Side-chain variants of a minibinder against carboxymethylenebutenolidase

The target was carboxymethylenebutenolidase from Alphaproteobacteria, in a sequence that may represent a single domain of the protein.

Target sequence: MGQMIKLTAADGVTIGAYKAEPDGAPRGAIVLLQEIFGVNAHIRRVADRFAGDGYLVVAPALFDRVEPDVELGYDAEAFPAAVALVQRVDHAKTPLDVAAAVTAASEGGKVAVVGYCWGGSLAYDAACSAAGVTAAVGYYGGNIAKSLDRTPKVPLILHFGEHDDHIPLRDVDAIRAVLPDVPIYTYDAGHGFNCDARAAFDEPSAAKALERTLAFLSETVG

Starting minibinder, 86 residues: SSPSEQLYQEVRRLLRDLEEFMDYRREKKELSPDQERAAEAAHRDLKALYDYLKRNRSLSPDELRRNKEEFDRILARMYDVMKPFV

In silico complex, binder last:
């Protein structure tokens, strides 16, 4: 079980973050980047699982600049509300919040960024800027194909669903064409296949993606 | 609050979310003609539902069911319109 902490970004703004600590000395650290639903129960469970794997985990609350303590569920009304929230985010400031989380996580060793959906796209961005980041993992990041003018400076792996109704396979193909050295895995699954609170959850795909993520983290951050 | 009032408030919130989405994407010129038409159709139907519920704050069980079904159909259309942007 983790706890909420405060982060101070470079521009002086304070946001919350969920911090999960491993038993004993951390083998490395993870900045865990949310979907569009906040640092909700699902994201906290993912953080706790990685802490159980031996990593110090920091999940910044990326909506705190807009509205504090956002935790959306996955009912039908949550999606339009989440879209409204993410549109209100000043996306020029989001990297400051991620950077503050990287700094906080660095007490655990080398830092990887792991993100889901919107957070998956932000993990790609973190791999391209590489400020204090050793590695990145992106799950179903919808903006990655539109961001290929920037390329990763650190090791990166990506996971996508073959039936993702947000991300067509042609986008995955475009990413492969520009980034032939980045491992990109696809699964017989849809958008959000890792989220055990969504109808799209696909346990075999989530388990295989996790296996690959953990192997990658072991090789990069510890 | 009553089920009718709850539905009215849900529709009101959804209308605000849709209008903010449309304003944002139009300002950035990110909507294709097909996406614009789909968003406008959803907005027209949602606005009609909102106006009806604003005038009819106490619905019979049958009326409530029919309006909830319309609300759910509009939600599904909004999902389809919004998903390419997230």
């Amino acid at each position: 079980m983790g706890q909420m902490i405060k982060l101070t970004a470079a521009d002086g703004v304070t946001i919350g973050a969920y911090k999960a600590e491993p038993d004993g000395a951390p083998r490395g650290a993870i900045v865990l980047l949310q979907e569009i639903f906040g640092v909700n129960a699902h994201i906290r469970r993912v953080a706790d699982r990685f802490a159980g794997d031996g990593y110090l985990v920091v999940a910044p609350a990326l909506f705190d600049r807009v509205e504090p303590d956002v935790e959306l569920g996955y009912d039908a009304e949550a999606f339009p509300a989440a879209v409204a929230l993410v549109q209100r985010v000043d996306h020029a400031k989001t990297p400051l919040d991620v950077a503050a989380a990287v700094t906080a996580a660095s007490e655990g060793g080398k830092v990887a960024v792991v993100g889901y959906c919107w957070g998956g796209s932000l993990a790609y961005d973190a791999a391209c800027s590489a400020a204090g980041v050793t590695a990145a993992v992106g799950y179903y990041g919808g903006n990655i194909a539109k961001s290929l003018d920037r390329t990763p400076k650190v090791p990166l792996i990506l996971h996508f669903g073959e039936h993702d109704d947000h991300i067509p396979l042609r986008d995955v193909d475009a990413i492969r064409a520009v980034l032939p050295d980045v491992p990109i895995y696809t699964y017989d699954a849809g958008h959000g296949f890792n989220c055990d609170a969504r109808a799209a959850f696909d346990e075999p795909s989530a388990a295989k993606a996790l296996e690959r993520t953990l192997a990658f983290l072991s090789e990069t951050v510890g | 609050s009553s089920p009718s009032e709850q539905l009215y408030q849900e529709v009101r919130r959804l209308l605000r979310d849709l209008e903010e989405f449309m304003d944002y994407r139009r300002e950035k010129k990110e909507l294709s003609p097909d996406q614009e038409r789909a968003a406008e159709a959803a907005h027209r139907d949602l606005k009609a539902l909102y106006d009806y519920l604003k005038r009819n704050r106490s619905l019979s069980p049958d009326e409530l069911r029919r309006n909830k079904e319309e609300f759910d159909r509009i939600l599904a259309r909004m999902y389809d319109v919004m998903k390419p942007f997230v």

The site centred on a largely nonpolar helical stretch of the target running from A76 to Q87, with the acidic E77 near one end and F79, P80, V83 and A84 along its middle. Target loops beside it contributed I36, D165 and H166. The starting binder covered this surface with its first and third helices and its C-terminal residue.

All structures and effects on binding came from a structure prediction model, and are best read as plausible estimates rather than measurements. Each trial was made on, and compared with, the best design up to that point, called the template.

Trial 1. E10→A raised predicted affinity. In the starting design, E10 on the binder's first helix lay against target E77, placing two negative charges close together. Alanine hardly reached E77, so the gain probably came from relief of charge repulsion, which outweighed the packing given up. The edit was carried forward.

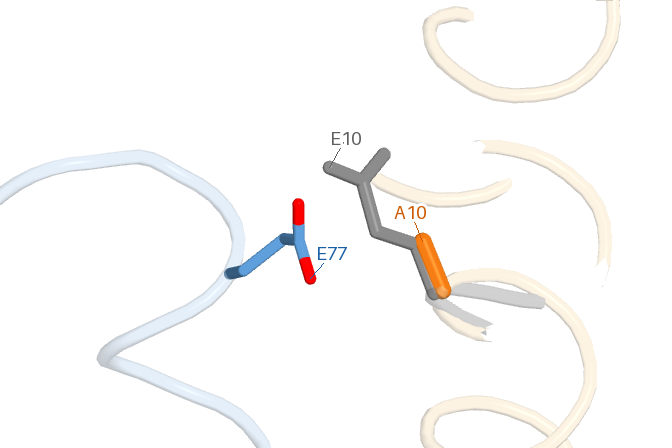
Binder edit E10→A beside target E77, with the old side chain in gray, the new one in orange and the target residue in blue. The close-ups each come from a single predicted structure, whose polar contacts are dashed; the description keeps to bonds found in a majority of the models.

Trial 2. With V86→A, the binder was predicted to bind more weakly. Its terminal valine had rested against a hydrophobic cluster of target I36, F79 and V83, of which alanine reached only F79. Binder K83 also stopped packing against target D165 and H166. New contacts from binder F21, R25 and K83 to target V83, Q87 and F79, respectively, did not compensate. A single methyl group was probably too small to cover the cluster, and valine was retained.

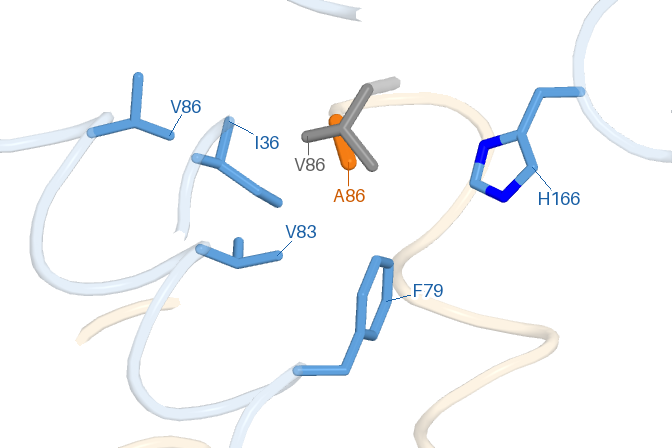
Binder edit V86→A, shown with the target's I36, F79, V83, H166 and its own V86.

Trial 3. R25→L caused a large fall in predicted affinity. Binder R25, on the first helix, had formed a hydrogen bond with target Q87 at the polar end of the site. Leucine is shorter, uncharged and unable to make that bond, which may have suited it poorly to this position. The variant could not be placed reliably on the target, however, so the cause remained uncertain. The template was unchanged.

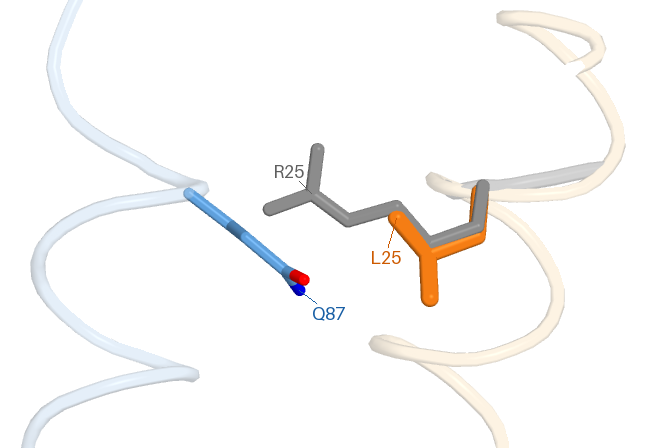
Binder edit R25→L near target Q87, with the variant overlaid on the template's pose.

Trial 4. After M78→A, predicted affinity stayed about the same. The methionine, on the binder's third helix, had leaned on target P80, whereas alanine made no consistent contact with the target. Binder L75 now reached P80, and binder K83 gained contact with target F79. These neighbours may have made up for the missing side chain. With no advantage to the edit, the template kept M78.

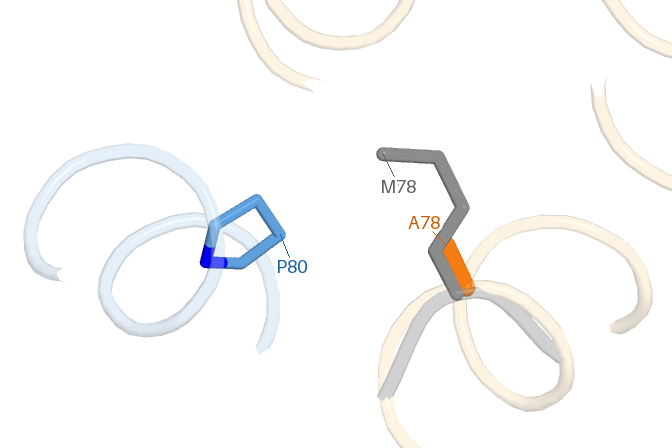
Binder edit M78→A next to target P80.

Trial 5. The D17→Y variant was predicted to bind more tightly. In the template, D17 on the binder's first helix touched only target P80, while tyrosine spread across P80, A81 and A84. The edit both removed a charge from beside a nonpolar surface and covered more of that surface, and this trial alone could not separate the two effects. The hydrogen bond from binder R25 to target Q87 disappeared, suggesting that this bond was not itself essential. Y17 joined A10 in the template.

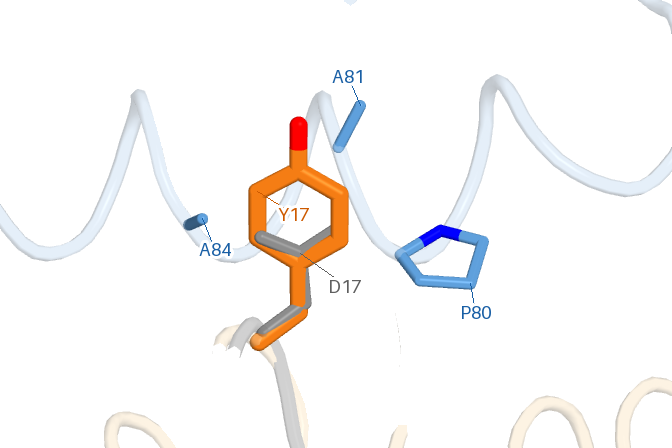
Binder edit D17→Y with target P80, A81 and A84.

Trial 6. Predicted affinity fell sharply with L75→R + K83→N. On the binder's third helix, L75 had packed against target A76 and E77. Binder K83 had lain along target D165 and H166, forming a salt bridge to the first and a backbone hydrogen bond to the second. No dependable bound arrangement emerged for the variant. Loss of the leucine's fit and loss of the lysine's reach and charge were both plausible causes, but neither edit could be singled out. Both were discarded.

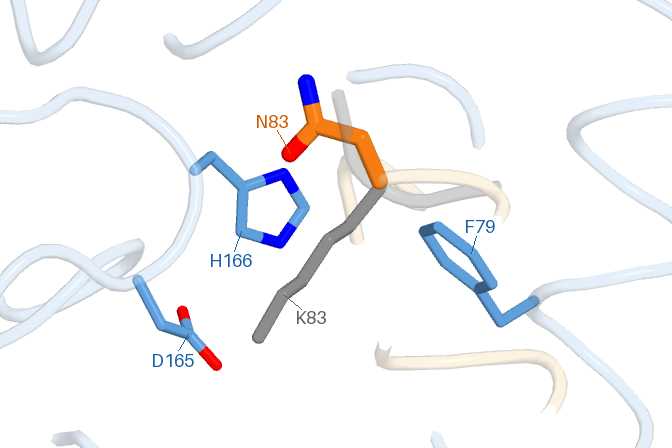
Binder edit K83→N with target F79, D165 and H166, the variant being superimposed on the template's pose.

Trial 7. Y17→N left predicted affinity essentially level. Asparagine kept the contact with target P80 but gave up those that tyrosine had made with A81 and A84. Since asparagine resembles the original aspartate in size but is neutral, the gain in trial 5 probably owed more to removing the negative charge than to the broad aromatic ring. The template retained Y17.

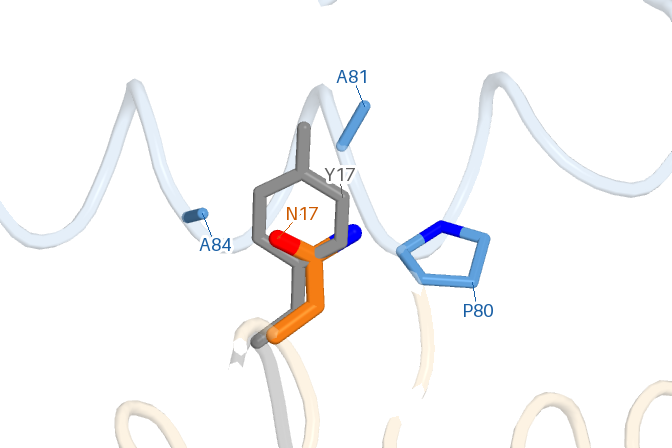
Binder edit Y17→N opposite target P80, A81 and A84.

Trial 8. Y17→P lowered predicted affinity. Like asparagine, proline touched only target P80, and the hydrogen bond from binder R25 to target Q87 returned. Reduced coverage was an unlikely explanation, because asparagine had lost the same contacts at no evident cost. Proline lacks a backbone amide hydrogen and tends to distort helices, so it more probably disturbed the binder's first helix. The edit was not kept.

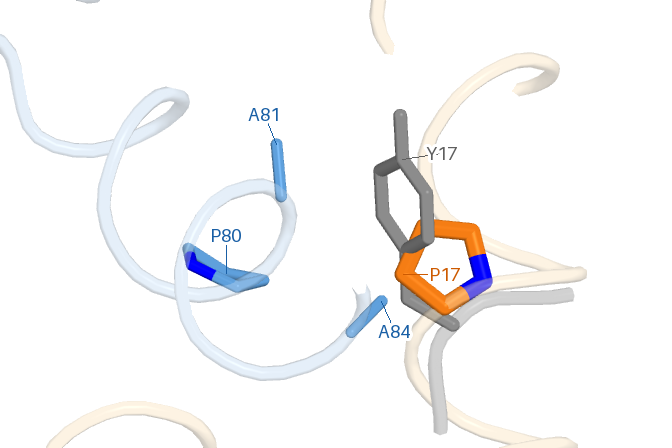
Binder edit Y17→P, drawn with target P80, A81 and A84.

Trial 9. With Y24→T, the design was predicted to bind far more weakly. Both side chains, on the binder's first helix, packed against target Q87, and the variant even regained the hydrogen bond between binder R25 and Q87. The contacts therefore did not explain the result. Threonine's smaller surface and lower helix propensity were possible contributors. Y24 stayed in the template.

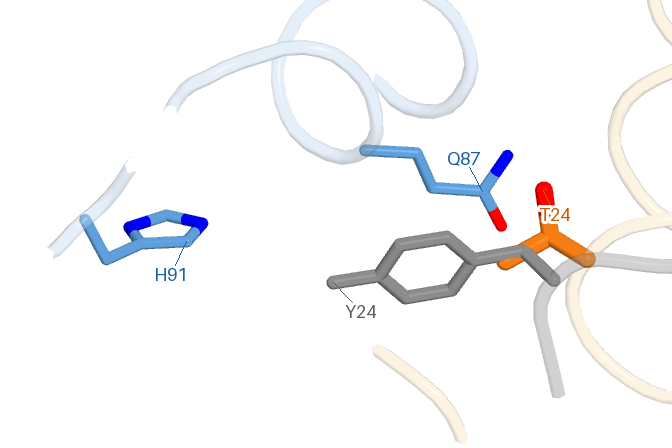
Binder edit Y24→T near target Q87 and H91.

Trial 10. K83→R made no appreciable difference to predicted affinity. Arginine preserved the packing against target D165 and H166 and the backbone hydrogen bond to H166. In place of the lysine's salt bridge, it formed a hydrogen bond to the backbone of D165. This target loop thus appeared to accept either long, positively charged side chain. Lysine was retained.

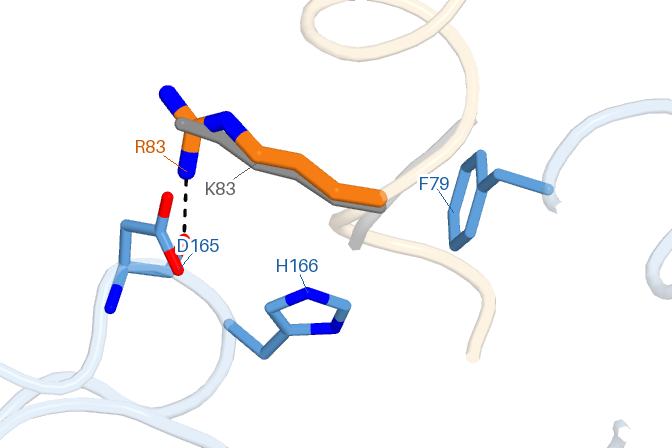
Binder edit K83→R alongside target F79, D165 and H166.

Trial 11. Predicted affinity rose with L14→T + L53→T. L14, on the binder's first helix, had packed against target P80, which threonine only grazed. Position 53, on the binder's second helix, had no lasting contact with the target before or after. No new contact accounted for the gain, which might have reflected an adjustment in how the binder's helices sat together. Neither edit was tested alone, and the pair entered the template together.

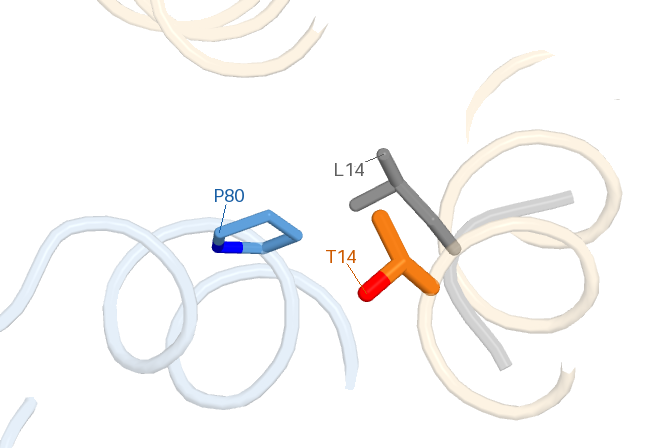
Binder edit L14→T beside target P80.

Trial 12. L75→Y produced a steep fall in predicted affinity. Leucine had rested on target A76 and E77, whereas tyrosine lay on A76 and P80 and formed a hydrogen bond to the A76 backbone. Elsewhere, binder F71 lost its packing against target E77, as did binder Y79 against target H166. The larger ring probably unsettled the seating of the third helix, at a cost that one new hydrogen bond could not repay. The template kept leucine.

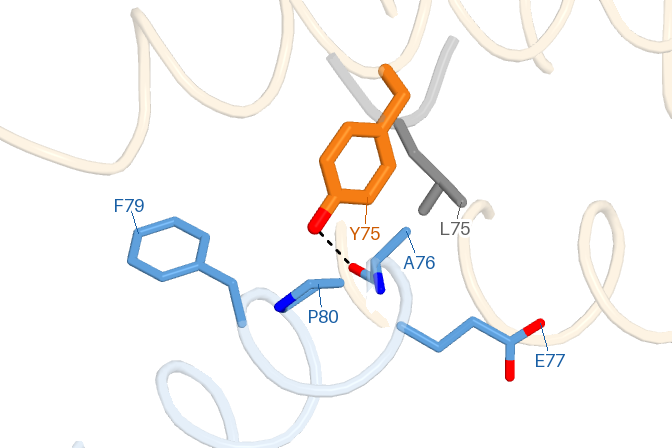
Binder edit L75→Y among target A76, E77, F79 and P80.

Trial 13. The F71→M + L75→F variant was predicted to bind more weakly. Methionine did not maintain the contact that binder F71 had made with target E77. Phenylalanine at binder position 75 kept the leucine's contacts with target A76 and E77, and binder T14 gained packing against target P80. The lost contact at position 71 may have mattered, although the paired edits left its role unresolved. Neither was carried forward.

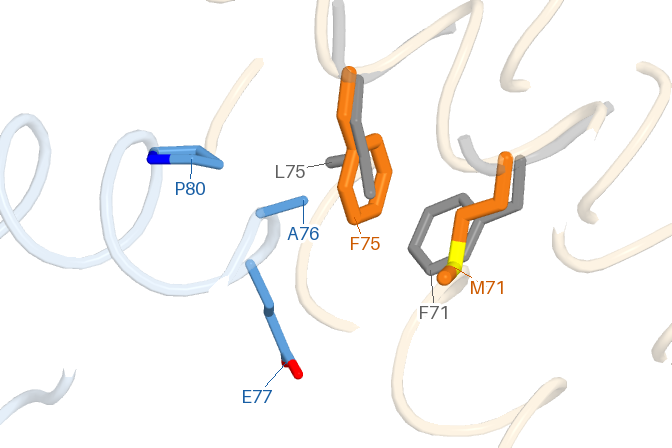
Binder edits F71→M + L75→F with target A76, E77 and P80.

Trial 14. After K83→F, predicted affinity fell by a wide margin. Phenylalanine kept the backbone hydrogen bond to target H166 and touched target F79 and H191 as well as D165 and H166. However, the salt bridge to D165 was gone, and binder Y79 no longer packed against H166. Arginine had also lacked the salt bridge, so the likelier problem was a bulky nonpolar ring facing an acidic loop with neither a positive charge nor a side-chain hydrogen bond donor. K83 remained.

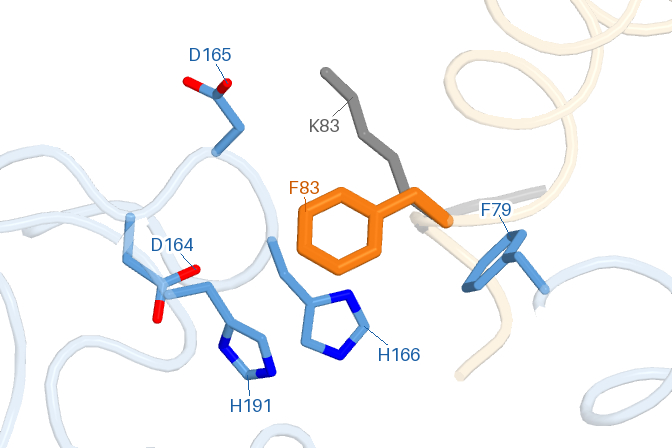
Binder edit K83→F with target F79, D164, D165, H166 and H191.

Trial 15. L75→F on its own lowered predicted affinity. The ring kept the contacts with target A76 and E77 and added P80. As with tyrosine, though, packing was lost between binder F71 and target E77 and between binder Y79 and target H166, again suggesting that an aromatic ring fitted this position poorly. This edit could therefore have accounted for the fall in trial 13, leaving the separate effect of F71→M unknown. The template did not change.

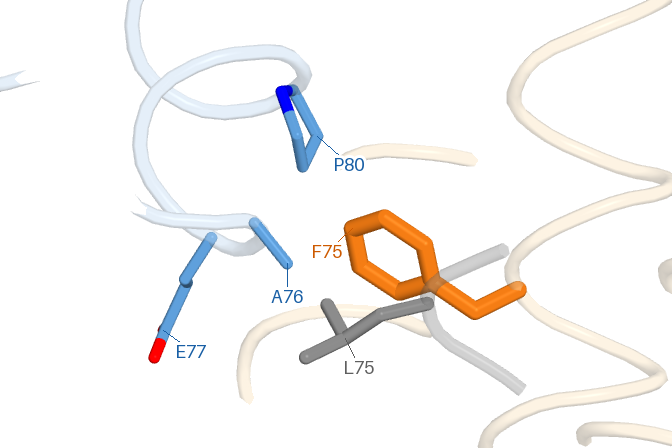
Binder edit L75→F against target A76, E77 and P80.

Trial 16. With R25→K, the binder was predicted to bind more weakly. Both arginine and lysine made only marginal contact with target Q87, and binder F21 gained packing against target V83, so the contacts offered no clear explanation. Because lysine preserved the charge, arginine's longer reach or its guanidinium group may have mattered, which would also fit the result with leucine. R25 was kept.

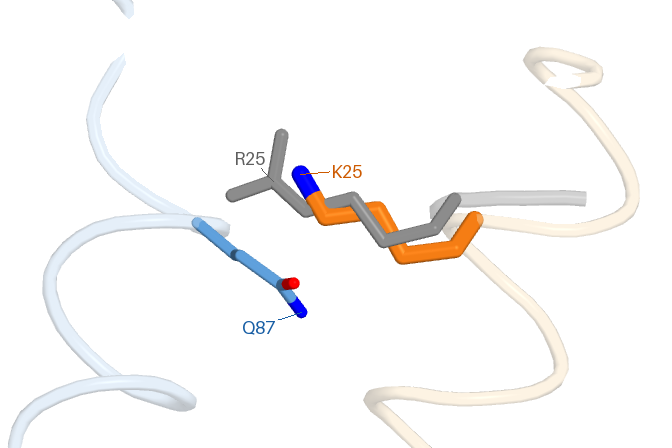
Binder edit R25→K near target Q87.

The best design overall was the template from trial 11, carrying E10→A + L14→T + D17→Y + L53→T. It was predicted to bind far more tightly than the starting design. Its interface was modelled with confidence and included a salt bridge from binder R13 to target E77.

Final sequence: SSPSEQLYQAVRRTLRYLEEFMDYRREKKELSPDQERAAEAAHRDLKALYDYTKRNRSLSPDELRRNKEEFDRILARMYDVMKPFV

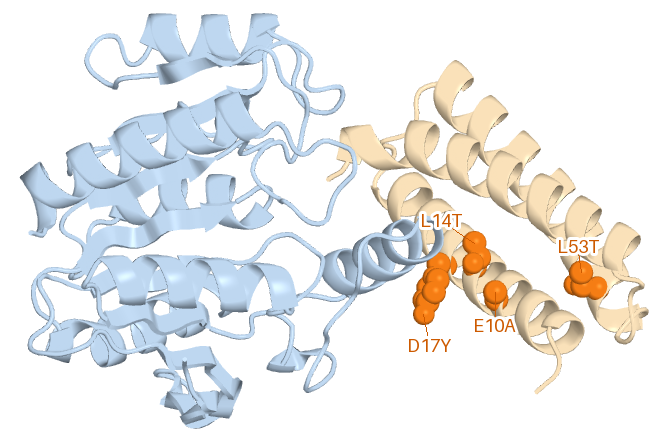
The whole final complex, with the target in pale blue, the binder in pale orange and the side chains that differ from the start as orange spheres.

Taken together, the predictions favored a binder that covered the target's nonpolar helix and complemented the acidic residues around it. At the centre, binder Y79 lay on target F79 and formed a hydrogen bond to H166, while binder M82 covered target F79, P80 and V83; neither position was varied. Binder position 86 did better with valine than alanine against target I36, F79 and V83, whereas M78 could be shortened with little predicted effect. At binder position 75, against target A76 and E77, leucine was preferred to either aromatic residue tried.

Around this core, the predictions favored lysine or arginine at binder position 83, facing target D165 and H166, and tyrosine and arginine at binder positions 24 and 25, near target Q87. They also favored neutral side chains at binder positions 10 (alanine) and 17 (tyrosine or asparagine), and threonines at 14 and 53 as a pair. The binder features to avoid, by the same predictions, were negative charge beside target E77 or P80, proline within the first helix, smaller replacements at 24, 25 or 86, and aromatic rings at 75 or 83, even where those rings touched more of the target.